Minibinder variants against the ribonuclease P protein component from Chromatiales

The target is the ribonuclease P protein component from Chromatiales: MPSLAFTRAQRLLKPEQFTRVFRTGRRRGDACFTVIATSGPGPSARLGLAVSKKVSKSAVQRNRIKRLVRESFRKHGADYGKLDIVVMARPGAAGCDNAALTNSIDTLLERTARLCDASRSS

The starting minibinder is: MSDEELVEELFKKYGIEEKIYKASRDELLDLFEKMLKEFKKEDNGEDGIEYFIEVAFDVLEKFKVKEQ

Here is the predicted structure of the unmutated complex.
């Protein structure tokens, strides 16, 4: 049975990986998150995550936000194709409950993936 | 050294405040990549790297506005 766990191989960890996403990526955002994604080398989608003290001084709040983003990626990441994805939390995220954060990140990841697909069809 | 102090030190070292008025987006991204590599050498953990990434993105958004 394939694992749905978030593994180290699915993480963007190196500086050049982040800057490539910023250089070539398509972006969508709302009050809670900014999502940027671009084509990756494969075989699966990879996630880089930024939720720092700029978002909340509370480590508990930062970990809550990170967990919800990773859960969304874990559940839906196979559907996105071979994308490198960066998610940055915004200050508004700390004020949202779990349902609002989950709905936000699920929606933004889907929309950003579609934006990358639309770009390829031209 | 705090994450904030290290980012500020690196920004001074690479002249970011002056270069946001002159450099291309690609040049700034090359500089940010170098700075991130230096930042990681200082054993800042994931929180520090995340902080740098957020600050760098804010600069890139401002540069995009100012390039005109």
């Amino acid at each position: 049975m394939p694992s749905l766990a978030f593994t180290r191989a699915q993480r963007l960890l190196k500086p050049e990986q982040f800057t490539r996403v910023f250089r070539t990526g398509r972006r969508r955002g709302d009050a809670c998150f900014t999502v940027i994604a671009t084509s990756g080398p494969g075989p699966s989608a990879r996630l880089g995550l930024a939720v720092s003290k700029k978002v909340s001084k509370s480590a508990v709040q930062r970990n809550r936000i990170k967990r919800l983003v990773r859960e969304s990626f874990r559940k839906h990441g196979a559907d996105y194709g071979k994308l490198d994805i960066v998610v940055m939390a915004r200050p508004g995220a700390a004020g949202c409950d779990n349902a609002a954060l989950t709905n936000s990140i699920d929606t933004l990841l889907e929309r950003t993936a579609r934006l990358c697909d639309a770009s390829r069809s031209s | 050294m705090s994450d904030e102090e290290l980012v500020e030190e690196l920004f001074k070292k690479y002249g970011i405040e002056e270069k946001i008025y002159k450099a291309s987006r690609d040049e700034l991204l090359d500089l940010f990549e170098k700075m991130l590599k230096e930042f990681k050498k200082e054993d800042n953990g994931e929180d520090g790297i995340e902080y740098f990434i957020e600050v760098a993105f804010d600069v890139l958004e401002k540069f995009k506005v100012k390039e005109q």

All structures and outcomes here are computed predictions, and none comes from a binding experiment.

The first mutant changes the binder from E to Q at position 33 and Y to S at position 51. Predicted affinity falls sharply against the starting design, which remains the incumbent. E33 lay against target P15 and E16 and hydrogen-bonded to T19, while Y51 rested on target K54. The mutant cannot be placed reliably, and neither replacement can be singled out.

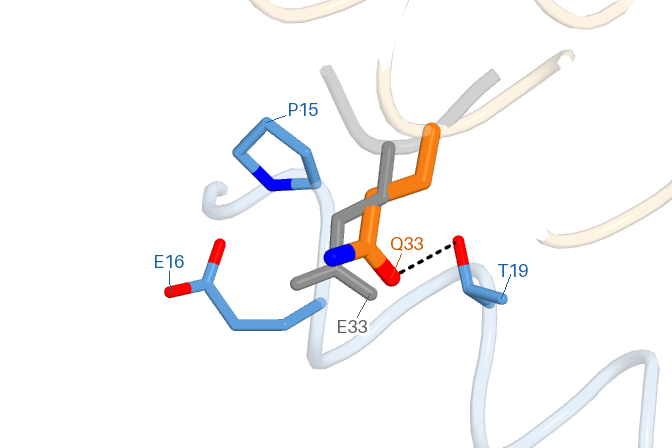
E to Q at position 33, with the old side chain gray, the new one orange and target P15, E16 and T19 blue. These views use one predicted model apiece and draw its polar contacts as dashes; the description keeps to bonds found in a majority of the models.

Combining L to F at position 29 with F to L at position 57 is predicted to weaken binding greatly. L29 touched target F22 and R23, and F57 sat among target F22, R27, T34, I36 and M88. No dependable complex emerges. Both positions stay hydrophobic, so side chain size or shape presumably matters.

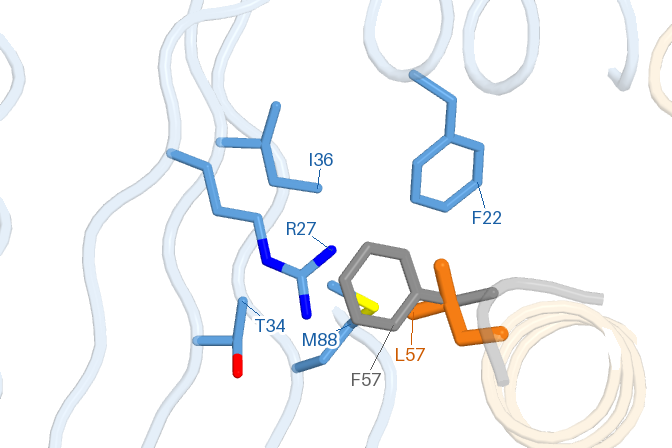
F to L at position 57, with target F22, R27, T34, I36 and M88.

With L to M at position 36, predicted affinity is essentially unchanged. Either nonpolar side chain rests against target P15, and the incumbent keeps leucine.

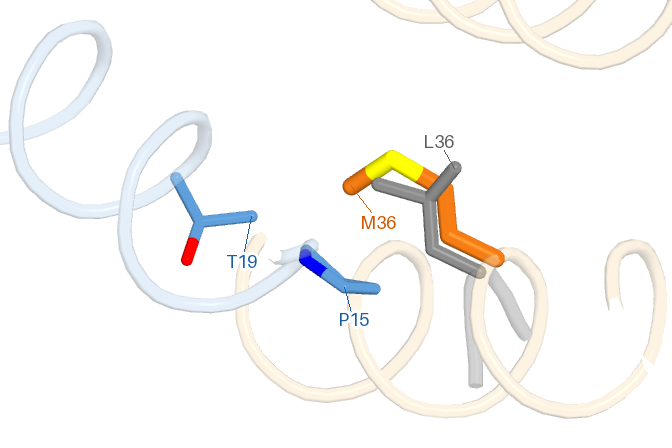
L to M at position 36, with target P15 and T19.

The next mutant carries E to T at position 54 and V to S at position 55. The modelled interaction gets stronger, and this becomes the incumbent. Binder position 54 gives up target A50 and hydrogen bonds to S52 for contact with M88. S55 hydrogen-bonds to target K54, which valine only grazed, and binder E4 now reaches target K53. Either replacement could supply the gain.

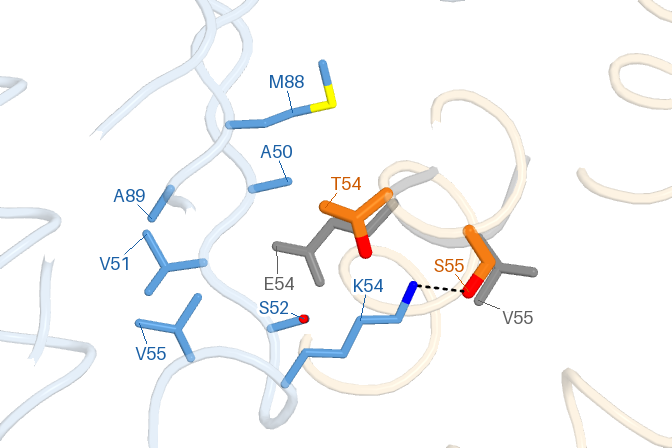
E to T at position 54 and V to S at position 55, with target A50, S52, K54 and M88.

Changing E to S at position 4 leaves predicted binding about level, so E4 stays. Serine loses the contact with target K53, which suggests that it contributes little.

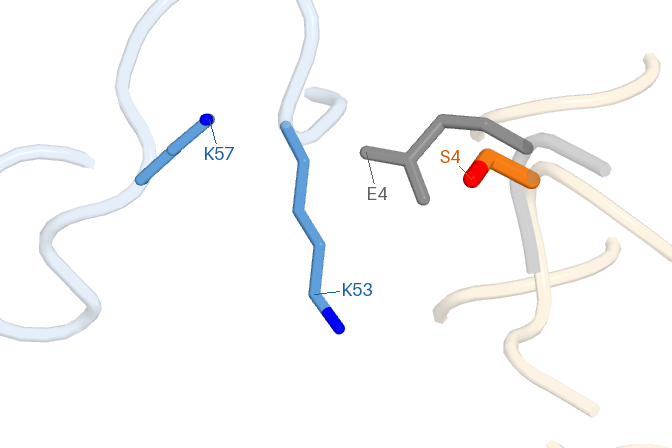
E to S at position 4, with target K53 and K57.

After D to W at position 47 and E to W at position 61, predicted affinity falls steeply, and both are discarded. D47 formed a salt bridge with target R62, and E61 one with target R27. W47 finds no lasting partner, while W61 lies against R27 without complementing its charge. The lost charge pairing is a plausible cause.

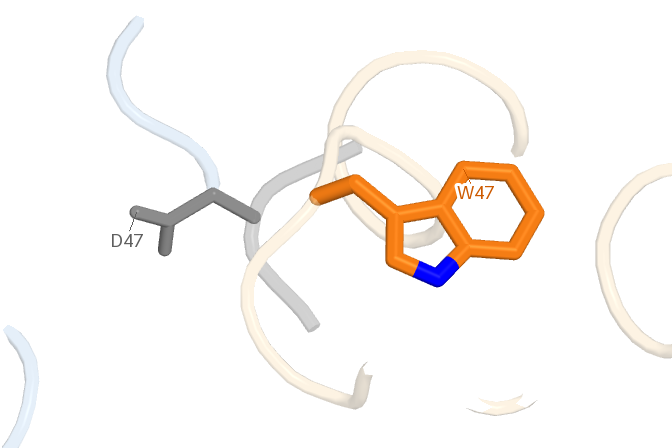
D to W at position 47, with the old binder laid onto the new pose and no target residue near enough to draw.

A mutant with D to P at position 47 and E to W at position 50 has a far weaker modelled interaction and is dropped. Its placement is uncertain. In the incumbent, D47 pairs with target R62, and E50 pairs with target K66 and hydrogen-bonds to the V51 backbone. Proline may disturb the binder's fourth helix, and tryptophan may crowd the target strand.

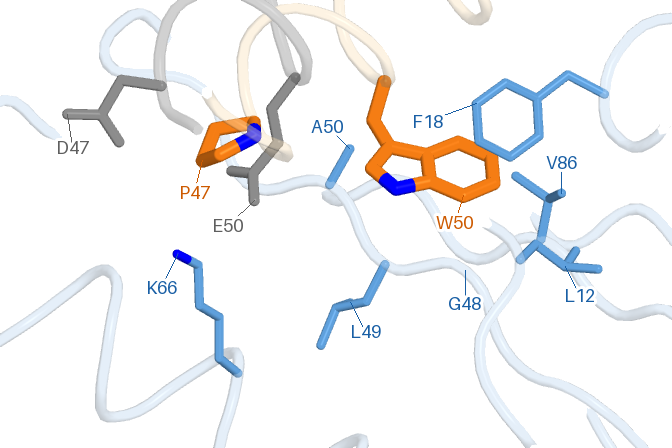
D to P at position 47 and E to W at position 50, with target F18, L49, A50 and K66.

Together, L to S at position 29 and K to M at position 40 are predicted to weaken binding severely, so the incumbent stands. S29 still meets target R23 but loses F22. M40 stays on target P15 but cannot make lysine's hydrogen bond to the target L13 backbone. Reduced hydrophobic cover at position 29 may be responsible, though this pair cannot establish that.

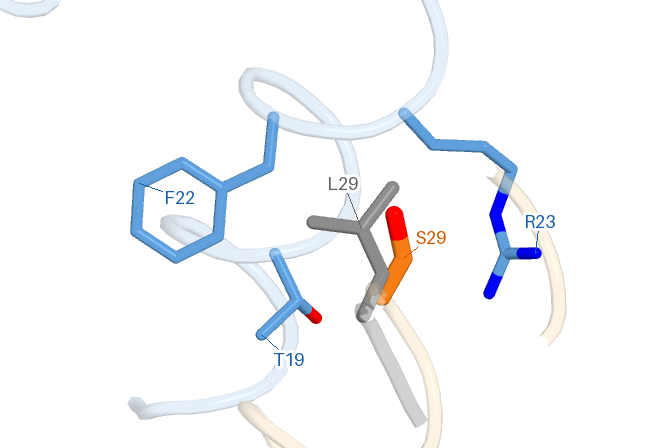
L to S at position 29, with target T19, F22 and R23.

With D to N at position 26 and K to N at position 40, predicted affinity falls, and neither is kept. Neutral N26 hydrogen-bonds to target R23 where aspartate made a salt bridge. The shorter N40 scarcely reaches target L13 and P15. Both losses could contribute.

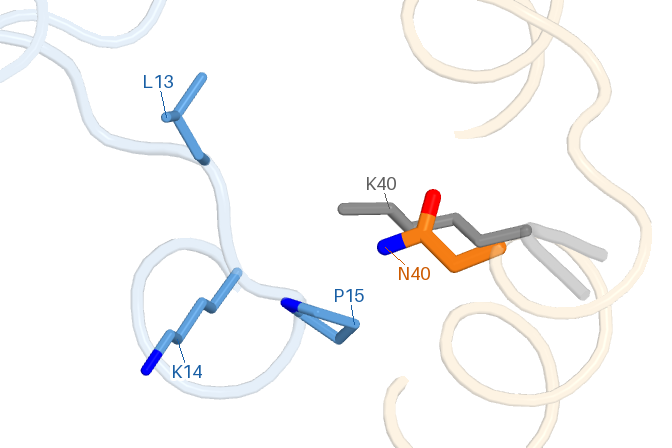
K to N at position 40, with target L13, K14 and P15.

The single replacement E to I at position 33 makes the modelled interaction much weaker, so E33 is retained. Isoleucine still touches target P15 and T19 but loses the E16 contact and the hydrogen bond to T19. Binder K40 also loses its bond to target L13. Glutamate's polar contact apparently outweighs any repulsion from target E16.

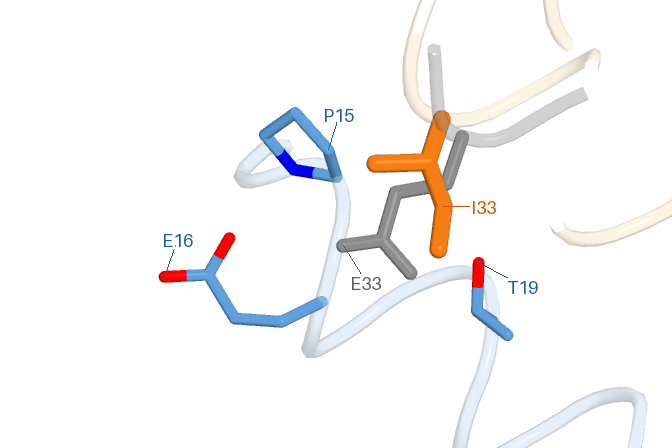
E to I at position 33, with target P15, E16 and T19.

Another mutant combines K to R at position 40, E to Y at position 42, E to A at position 50 and T to S at position 54. Predicted affinity hardly moves, and the incumbent stays. R40 preserves lysine's contacts, position 42 remains off the interface, and S54 loses target M88. Binder A50 fits against target A50, V51 and S52 without glutamate's hydrogen bond or its bridge to target K66, hinting that a small residue suffices.

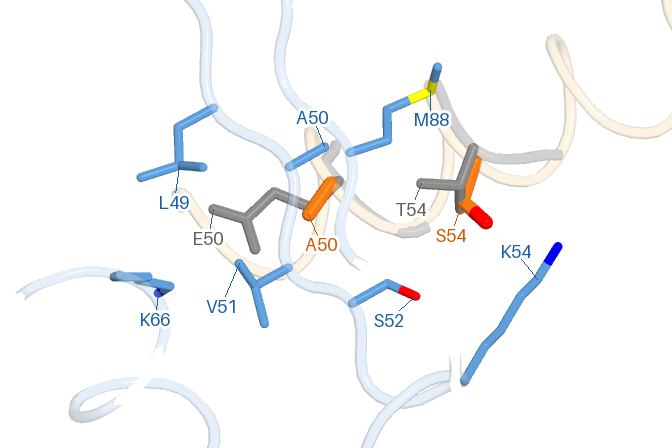
E to A at position 50 and T to S at position 54, with target A50, V51, S52, K66 and M88.

Pairing L to F at position 29 with E to R at position 50 brings a large fall in predicted affinity, and the pair is set aside. There is no trustworthy pose to inspect. Arginine may repel target K66, glutamate's former partner, and phenylalanine may fit poorly where leucine met target F22 and R23.

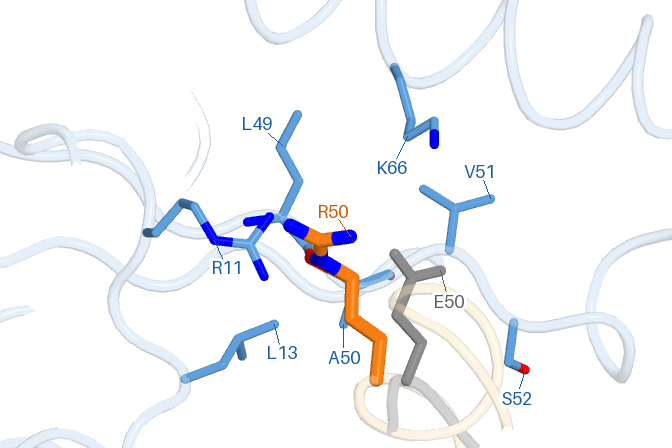
E to R at position 50, with target A50, V51, S52 and K66.

The combination of K to M at position 40 and E to S at position 50 is predicted to strengthen binding and becomes the incumbent. S50 loses the bridge to target K66, but keeps the hydrogen bond to the V51 backbone and lies against target A50 and S52. A small hydroxyl side chain seems to suit this strand. M40 again holds only target P15, so the earlier setback involving it more likely reflects serine at position 29.

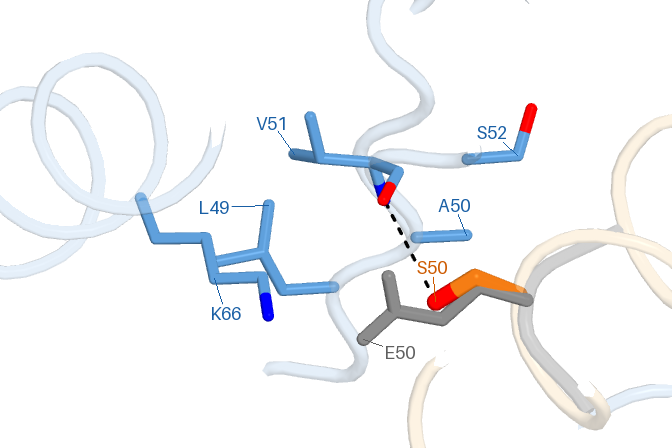
E to S at position 50, with target A50, V51, S52 and K66.

Next come R to S at position 25, L to I at position 29, E to D at position 33 and D to E at position 47. The modelled interaction gets far weaker, and the mutant is dropped. S25 loses arginine's hydrogen bonds to the target backbone at F22 and R23, while D33 keeps target T19 but no longer reaches P15. Binder S50 also loses its bond to target V51. These losses look likelier causes than I29 or E47, which retain their partners.

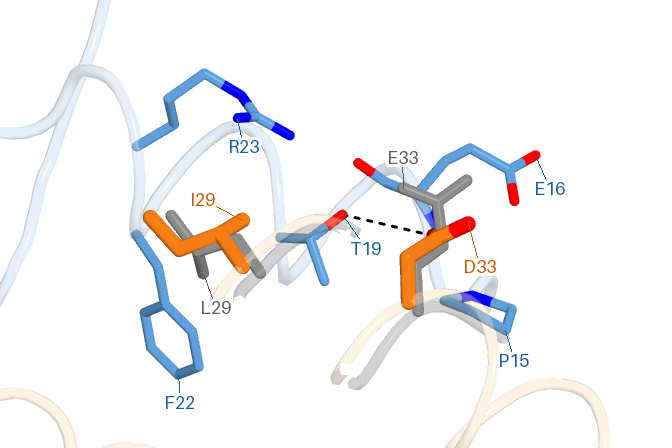
E to D at position 33 and L to I at position 29, with target P15, E16, T19, F22 and R23.

On changing Y to N at position 51, predicted affinity falls, so tyrosine stays. Its ring lay along target S52 and K54, which asparagine only brushes, and binder D58 loses its salt bridge to K54. The ring may help hold that lysine in place.

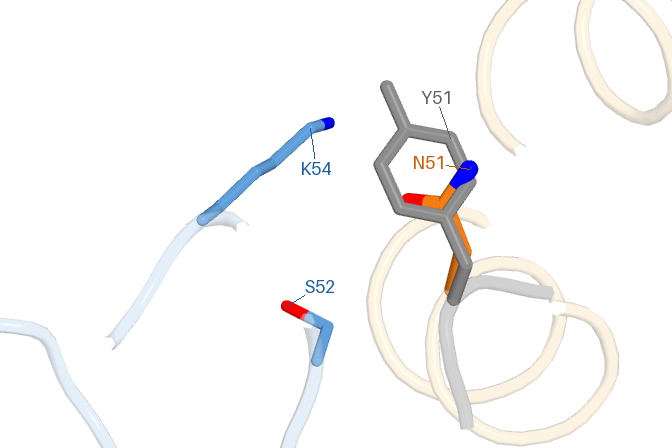
Y to N at position 51, with target S52 and K54.

The mutant with Y to K at position 51 and F to V at position 57 is predicted to bind much more weakly and is not kept. Neither new residue holds a target contact, and the binder's bridges to target R62 and K66 disappear. Valine is probably too small for the patch around target F22, I36 and M88, and lysine may be repelled by target K54.

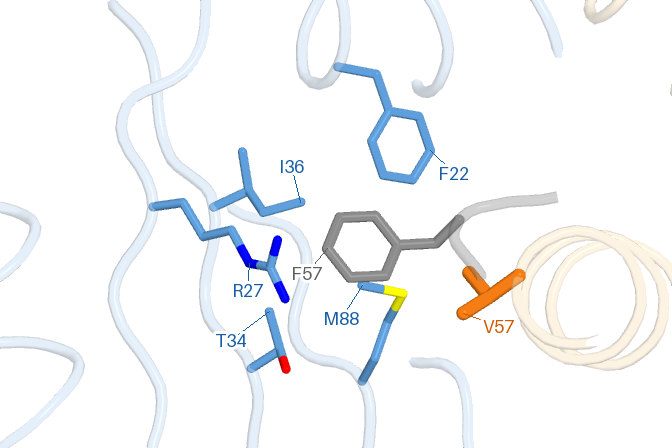
F to V at position 57, with target F22, R27, T34, I36 and M88.

With K to E at position 64, predicted affinity rises, giving a new incumbent. Lysine had no stable partner, whereas E64 forms a salt bridge with target R27, taking over from binder E61. Since one bridge replaces another, the gain may come from better overall charge matching near R27.

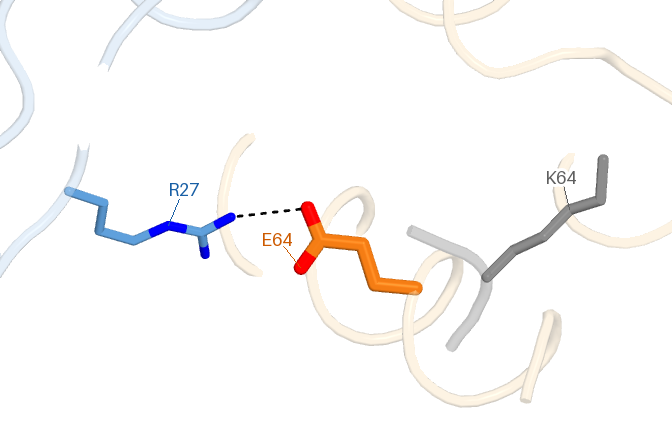
K to E at position 64, with target R27.

A further mutant brings L to I at position 29, F to W at position 57, V to A at position 59 and F to W at position 63. The modelled interaction gets stronger, and all are carried forward. I29 trades target F22 for T19 while keeping R23. W57 contacts target F22, R27, I36 and M88 but not T34, and binder A59 and W63 have no persistent target contact. The larger ring at position 57 may fill its patch better, but the contacts do not clearly explain the gain.

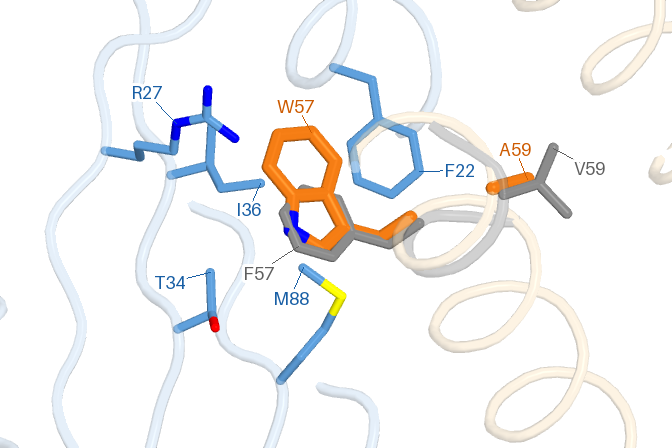
F to W at position 57 and V to A at position 59, with target F22, R27, T34, I36 and M88.

Introducing R to M at position 25 and I to D at position 29 is predicted to weaken binding drastically, leaving the incumbent in place. No reliable bound arrangement is found. Methionine cannot reproduce the hydrogen bond from R25 to the target F22 backbone, and aspartate may be ill suited to isoleucine's nonpolar contacts with target T19 and R23.

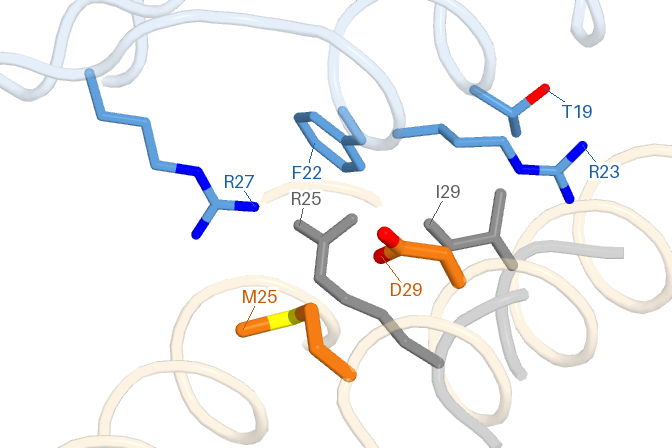
R to M at position 25 and I to D at position 29, with target T19, F22, R23 and R27.

The best design overall, with predicted binding far stronger than at the start, is: MSDEELVEELFKKYGIEEKIYKASRDELIDLFEKMLKEFMKEDNGEDGISYFITSAWDALEKWEVKEQ

It carries I29, M40, S50, T54, S55, W57, A59, W63 and E64.

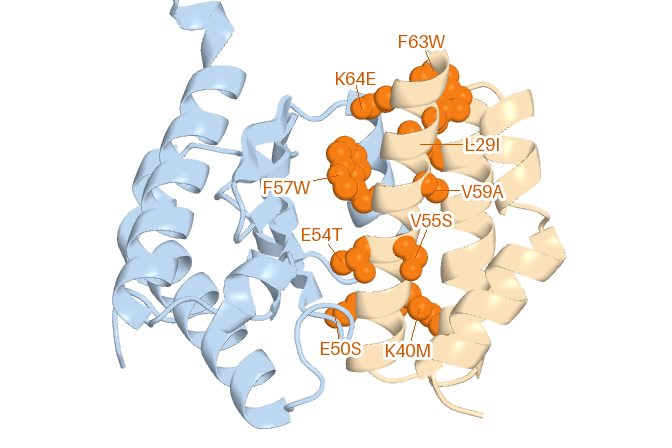
The whole final complex, with the target pale blue, the binder pale orange and side chains that differ from the start as orange spheres.

The predictions favor an interface carried by the binder's third and fourth helices. On the third, they favor leucine or isoleucine at position 29 and glutamate at position 33, hydrogen-bonded to target T19. The best design also keeps R25 against the target backbone, D26 and D30 beside target R23, and nonpolar residues at positions 36 and 40 over target P15.

On the fourth helix, they favor a large aromatic at position 57 for target F22, I36 and M88, tyrosine at position 51 beside target K54, and small hydroxyl residues at positions 50, 54 and 55. Acidic residues at positions 47 and 64 match target R62 and R27. They disfavor serine, aspartate or phenylalanine at position 29, isoleucine at 33, tryptophan or proline at 47, tryptophan or arginine at 50, and aliphatic residues at 57. The preferences at positions 33, 51 and 64 rest on single replacements, while most others come from combinations and are less certain.